Client: The target is a GIY-YIG nuclease family protein: MTMEKSRRKELVRDFKKREALPGIFAVRCLATGEVWIGPSRNLEAQQNSIWFQLRLGNHRVTAMQAAWNAHGEENLVYEIVERMEDADMTPYLLQSLLKERLAFWRKELSAGLAVG

The starting nanobody is: EVQLVESGGGLVQPGRSLTLSCAASGFISSSNVMGWYRQAPGKQRELVAAMRNDRTAFADSVKGRFTISRDNAKNSIYLQMNSLRPEDTALYYCAILKYSGDIVHDEDGYDYWGQGTQVTVSS

Here is the predicted structure of the unmutated complex.
């Protein structure tokens, strides 16, 4: 834990990091209560990828595609479960952390996986 | 095997329209993902529009301005681009995915690509 960062550096990092934050996301169907989670290296771009596949009927997670088809786009919501605090990690370390946090949240939420 | 040839690019003023064509030289199915990508200089290729069966999807930056269609008789796929902006300037590619893949973040998941057609929107 960092007690105190330079205020100037912290503000600049916060501004830039809004565009590419890694973490754990969830997709939840409001109509059924089903939840799917997955890791992302860019949480803000992840929804676009998933929604593109769902709109085309081409998502690999068949349960999620079925929920989309049955209940419509307005009944699926994209949520951020956890943002990674240090986006400056090496790619290897980030991948390991995302795997660990996905496993934690999968157990805590009793969720399906959002990635095939 | 499938070969894809794009045409219809050019230099246009902002606010004008262009139609891009992608002629295929082999069998394509409506259940394949057919897409248009673009790449501006120094940037990564980005998905602009895609279709599969009777469904379509668009990048937010072009939604409402671009449409995508298919003519099975001509074995061709079209991108209608309206209300063009300078930021639409890019090399435009069509692509076909016959198998599953991540069509947004993994260009290597597409089976076939064209060579591209340049669109330049200059004020």
């Amino acid at each position: 834990m960092t007690m105190e960062k330079s205020r100037r550096k912290e503000l600049v990092r916060d501004f830039k990091k809004r565009e590419a934050l890694p973490g754990i996301f969830a997709v939840r169907c409001l109509a059924t209560g089903e939840v799917w989670i997955g890791p992302s290296r860019n949480l803000e771009a992840q929804q676009n990828s998933i929604w593109f596949q769902l709109r085309l009927g081409n998502h690999r997670v068949t349960a999620m595609q079925a929920a989309w088809n049955a209940h419509g786009e307005e009944n699926l919501v994209y949520e951020i479960v956890e943002r990674m605090e240090d986006a400056d990690m090496t790619p290897y370390l980030l991948q390991s952390l995302l795997k660990e946090r996905l496993a934690f949240w999968r157990k805590e939420l009793s969720a399906g996986l959002a990635v095939g | 095997e499938v070969q894809l040839v794009e045409s219809g690019g050019g230099l246009v003023q902002p606010g004008r329209s262009l139609t891009l064509s992608c002629a295929a030289s082999g069998f394509i199915s409506s259940s394949n993902v057919m897409g248009w990508y673009r790449q501006a200089p120094g940037k990564q290729r980005e998905l602009v529009a895609a279709m599969r069966n009777d469904r379509t999807a668009f990048a937010d930056s072009v939604k409402g301005r671009f449409t995508i269609s298919r003519d099975n008789a001509k074995n061709s796929i079209y991108l209608q681009m309206n209300s063009l902006r300078p930021e639409d300037t890019a090399l435009y590619y069509c692509a076909i995915l016959k198998y599953s893949g991540d069509i947004v973040h993994d260009e290597d998941g597409y089976d076939y690509w064209g060579q591209g057609t340049q669109v330049t929107v200059s004020s």

Consultant: All structures and outcomes here are computed predictions, not measurements, and real binding may differ.

Client: Numbering sequentially along each chain, what comes of glycine in place of Asp102 and asparagine in place of Ile103, in the binder's CDR3 loop?

Consultant: Together they are predicted to boost binding greatly, giving a new incumbent. The starting nanobody has no reliable placement, whereas now the Gly102 backbone hydrogen-bonds to target Gln53 and Asn58, and Asn103 grazes Gln53. Glycine may let the loop approach closely, but this round cannot apportion credit.

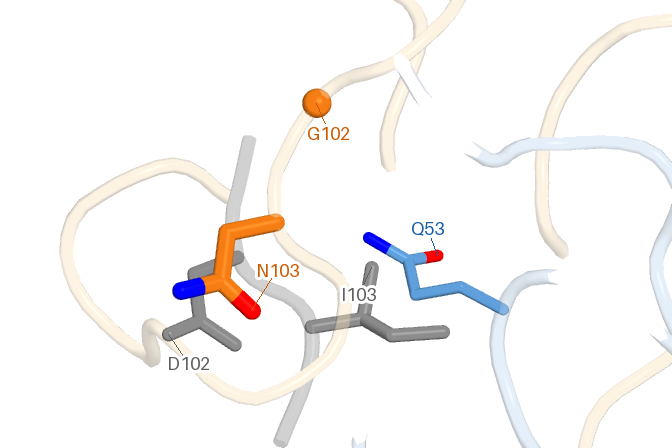
Glycine in place of Asp102 and asparagine in place of Ile103 near target Gln53, with the old binder overlaid on the new pose, old side chains gray, new ones orange and target residues blue. Throughout, dashed lines are the polar contacts of just the one model drawn; a bond that most other predictions lack is treated as absent in the text.

Client: What about leucine in place of Val104?

Consultant: That is predicted to diminish binding sharply. Valine rests against Phe52 and Gln53 on a target helix, and with leucine the binder cannot be placed reliably. Both are hydrophobic, so the extra length or different branching probably fits poorly. Valine stays.

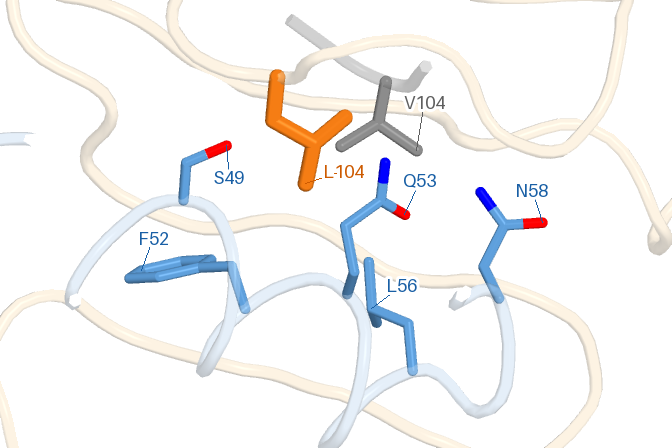
Leucine in place of Val104, with target Phe52, Gln53 and Leu56.

Client: And phenylalanine in place of Tyr99, with glutamate in place of Gly101?

Consultant: Predicted binding is greatly diminished, so neither is kept. In the incumbent, Tyr99 hydrogen-bonds to target Arg60 and the Gly101 backbone to target Asn58; the variant's position is uncertain. Losing the hydroxyl, crowding the loop, or both could be responsible.

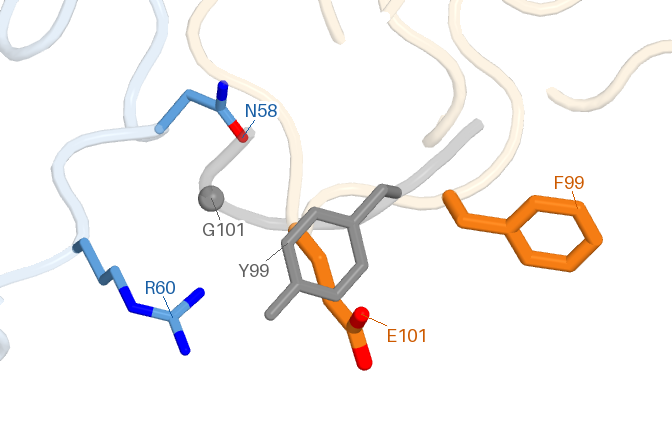
Phenylalanine in place of Tyr99 and glutamate in place of Gly101, overlaid on the earlier pose by target Asn58 and Arg60.

Client: How does aspartate in place of Tyr99 fare?

Consultant: It is predicted to boost binding and joins the incumbent. The hydrogen bond to Arg60, in a target loop, becomes a salt bridge. A negative carboxylate plausibly suits that positive side chain better than a neutral hydroxyl does.

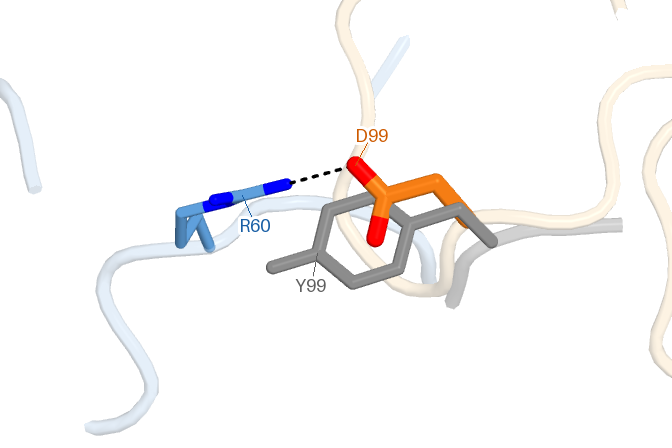
Aspartate in place of Tyr99, beside target Arg60.

Client: What of aspartate in place of Gly101, plus leucine in place of His105?

Consultant: The pair is predicted to diminish binding severely and is dropped. Gly101's backbone bonds to target Asn58 and Arg60 give way to a faint contact with Arg60, and binder Asp99 loses its salt bridge. Leucine lies against target Ser49 and Phe52 as histidine does, so suspicion falls on the aspartate, though this round does not isolate it.

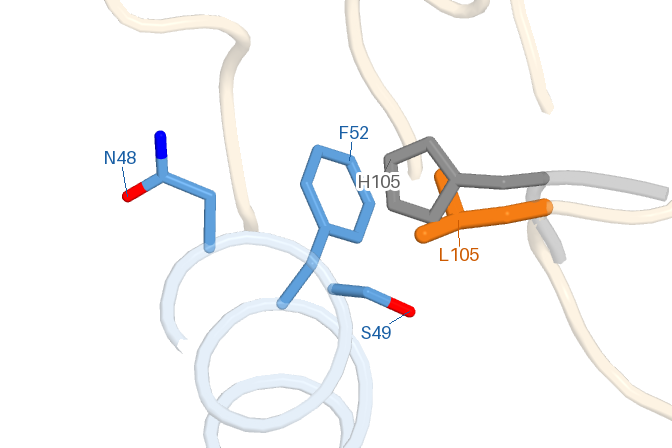
Leucine in place of His105, with target Asn48, Ser49 and Phe52.

Client: And threonine in place of His105?

Consultant: This mutation is predicted to boost binding and is carried forward. Threonine keeps the packing against target Ser49 and Phe52 and adds a hydrogen bond to Ser49, which its short, hydroxyl-bearing side chain seems to suit. Further hydrogen bonds appear, from binder Arg52 to the target's Leu56 backbone, and from the binder's Ser100 and Gly101 backbones to target Arg60 and Gln53 respectively. Binder Ala50 does lose contact with Phe52.

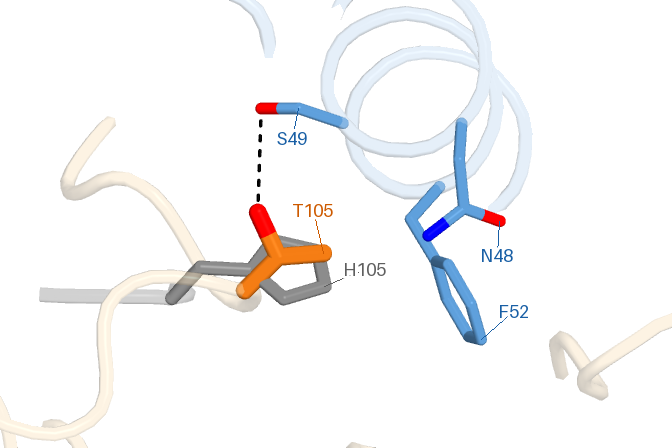
Threonine in place of His105, with target Asn48, Ser49 and Phe52.

Client: In CDR2, what does serine in place of Arg55 do?

Consultant: It is predicted to diminish binding greatly. The binder's arginine lies along the target's own Arg55, Leu56 and Gly57 and hydrogen-bonds to Asn69. Serine, presumably too short, retains only Leu56. Binder Arg52 also loses its hold on Leu56, and Ser100 its bond to target Arg60. The incumbent stands.

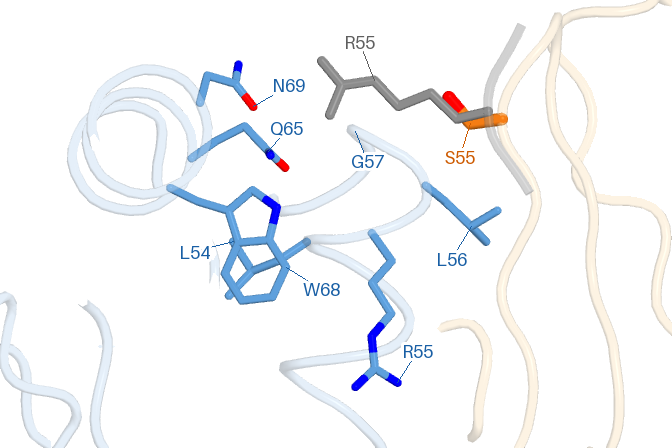
Serine in place of binder Arg55, with target Arg55, Leu56, Gly57 and Asn69.

Client: What about aspartate in place of Gly101 by itself?

Consultant: Even alone, it is predicted to diminish binding severely. Backbone bonds to target Gln53, Asn58 and Arg60 vanish, leaving a glancing contact with Arg60, and binder Asp99 and Ser100 lose their bonds to that arginine too. A nearby positive charge is apparently no help where a side chain disturbs the loop's fit.

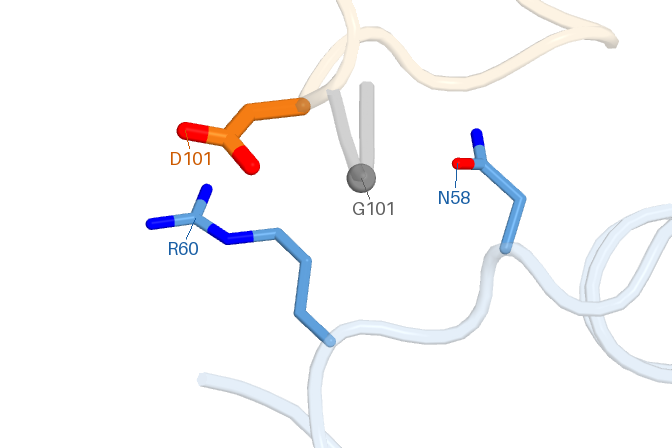
Aspartate in place of Gly101, near target Asn58 and Arg60.

Client: And phenylalanine in place of Val104?

Consultant: Binding is predicted to diminish steeply. Valine nestles among target Phe52, Gln53 and Leu56, its backbone bonded to Gln53, while the variant has no dependable docking position. The ring is probably too bulky for that space.

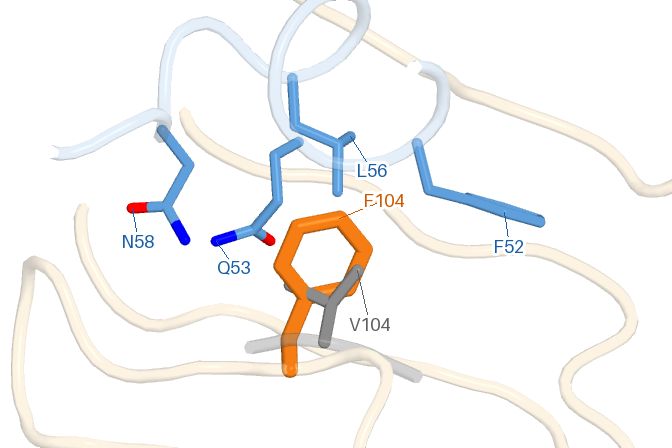
Phenylalanine in place of Val104, overlaid on the earlier pose by target Phe52, Gln53 and Leu56.

Client: How about leucine in place of Ala57, in CDR2?

Consultant: This is predicted to diminish binding greatly. Leucine meets the same target residues as alanine, Phe52, Arg55 and Leu56. Elsewhere, binder Thr105 loses target Ser49 and binder Ala50 loses Leu56, although binder Val33 gains it. The added bulk may shift the whole binder.

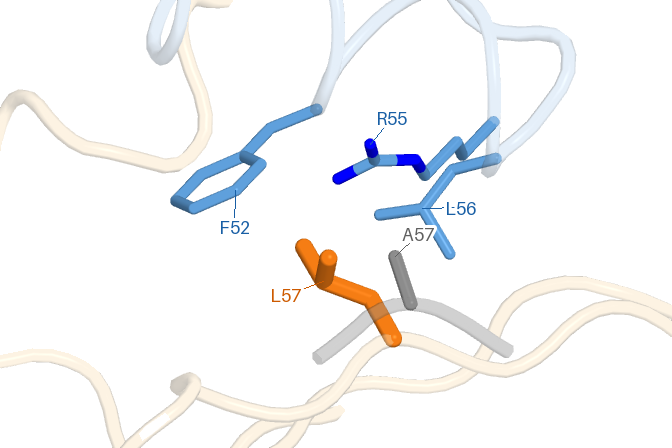
Leucine in place of Ala57, with target Phe52, Arg55 and Leu56.

Client: What follows from serine in place of Asn103?

Consultant: Predicted binding is essentially unchanged, and the incumbent keeps asparagine. Its hydrogen bond to target Ser49 is exchanged for light contact with Ser49 and Gln53, suggesting that this bond is dispensable.

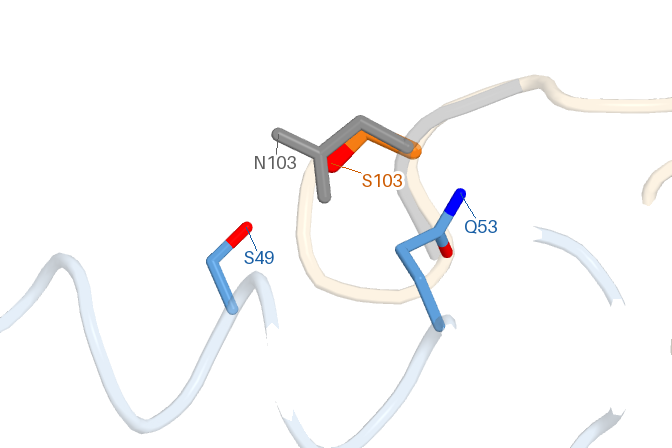
Serine in place of Asn103, near target Ser49 and Gln53.

Client: And asparagine in place of Gly102?

Consultant: That is predicted to diminish binding. Glycine's backbone bonds to target Gln53 and Asn58 fade to slight contacts, and binder Asp99 and Ser100 lose their bonds to target Arg60. New packing of binder Asn103 against Gln53 seemingly cannot compensate for a loop that fits less closely.

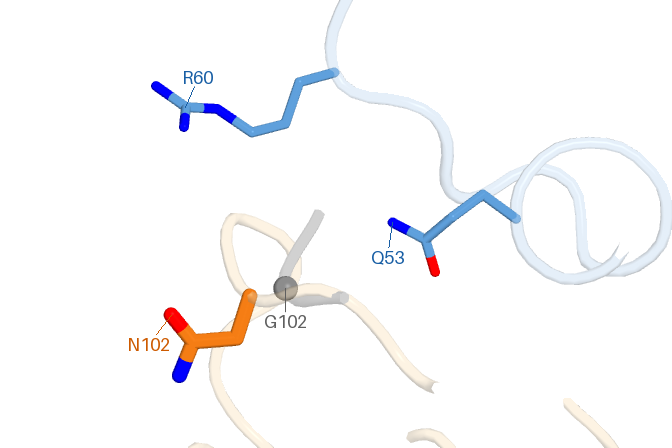
Asparagine in place of Gly102, with target Gln53 and Arg60.

Client: What about lysine in place of the binder's Arg55?

Consultant: Lysine is predicted to diminish binding. It keeps the charge and the packing against target Leu56 and Gly57, but loses target Arg55 and the bond to Asn69. Arginine's reach and broad hydrogen-bonding tip appear to matter beyond charge.

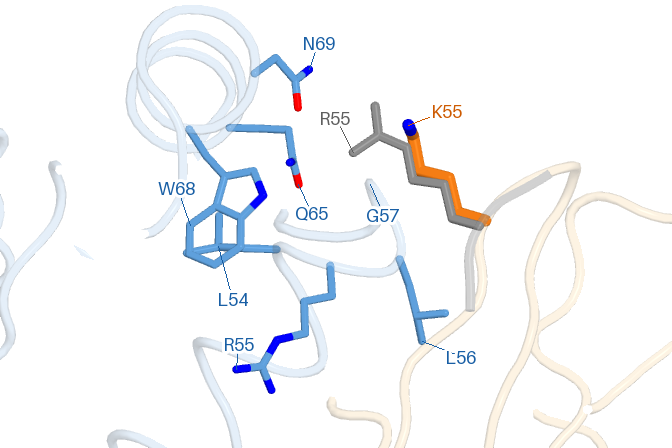
Lysine in place of binder Arg55, with target Arg55, Leu56, Gly57 and Asn69.

Client: And glutamate in place of Thr56, with glutamine in place of Val104?

Consultant: Together they are predicted to diminish binding heavily. Binder position 56 only skims the target either way. Glutamine gains a hydrogen bond to target Asn58 but gives up Phe52 and the backbone bond to Gln53, while binder Arg52 loses its bond to Asn58. A polar group may suit this hydrophobic patch poorly, though glutamate could contribute.

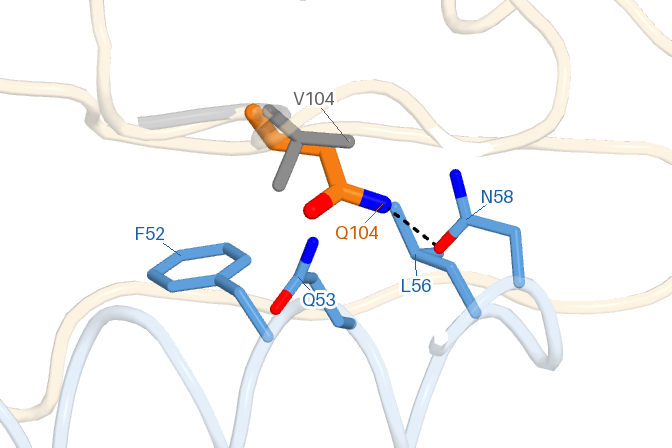
Glutamine in place of Val104, with target Phe52, Gln53, Leu56 and Asn58.

Client: What of threonine in place of Arg52, with serine in place of Val104?

Consultant: Predicted binding is greatly diminished, and no trustworthy pose emerges. In the incumbent, Arg52 hydrogen-bonds to target Asn58 and the backbone of Leu56 and Gly57, while Val104 supplies hydrophobic packing. Small polar replacements probably do neither job, but their effects cannot be separated.

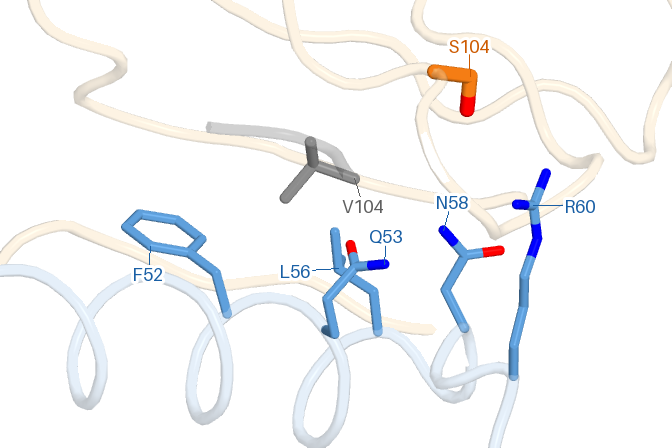
Serine in place of Val104, overlaid on the earlier pose by target Phe52, Gln53 and Leu56.

Client: How does threonine in place of Gly101 do?

Consultant: It is predicted to diminish binding sharply. Like aspartate, it forfeits glycine's backbone bonds, merely brushes target Arg60 and costs binder Asp99 its salt bridge. Since threonine is neutral, size or backbone shape is the likelier shared problem.

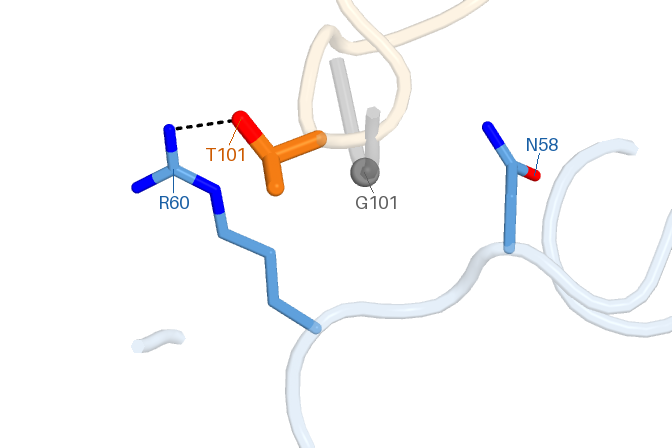
Threonine in place of Gly101, near target Asn58 and Arg60.

Client: And glycine in place of Asn103?

Consultant: Here binding is predicted to diminish greatly. The bond to target Ser49 goes, leaving marginal contact with Gln53, and binder Arg52 loses its bonds to target Gly57 and Asn58. Serine lacks the Ser49 bond without penalty, so a third consecutive glycine may instead leave the loop too flexible.

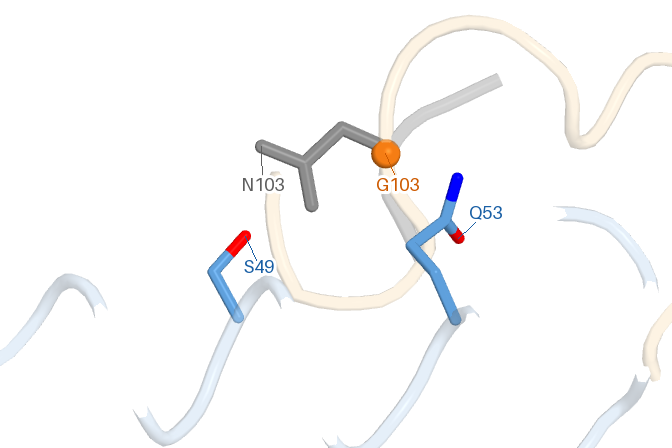
Glycine in place of Asn103, near target Ser49 and Gln53.

Client: Which design ranks best overall?

Consultant: The incumbent carrying Asp99, Gly102, Asn103 and Thr105, predicted to bind far better than the start: EVQLVESGGGLVQPGRSLTLSCAASGFISSSNVMGWYRQAPGKQRELVAAMRNDRTAFADSVKGRFTISRDNAKNSIYLQMNSLRPEDTALYYCAILKDSGGNVTDEDGYDYWGQGTQVTVSS

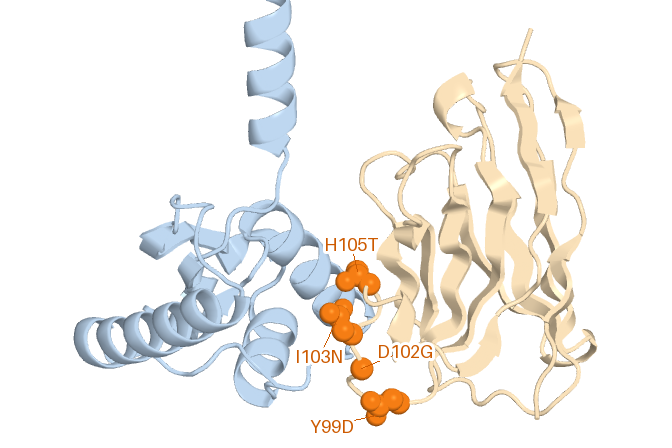
The final complex, with the target pale blue, the binder pale orange and side chains that differ from the start as orange spheres.

Client: So what does this target want from a binder?

Consultant: In CDR3, the predictions favor aspartate at 99 to pair with target Arg60, and glycines at 101 and 102 so the backbone can bond to target Gln53, Asn58 and Arg60. Position 103 takes asparagine or serine. Compact, hydrophobic valine at 104 suits target Phe52 and Leu56, and threonine at 105 offers a hydroxyl to target Ser49. In CDR2, they favor arginine at 55, small alanine at 57 and probably arginine at 52, which is never changed alone.

They argue against side chains at 101 or 102, extra bulk at 57 or 104, glycine at 103 and shorter residues at 55. Polar residues at 104 also look unfavorable, though that evidence comes only from paired mutations.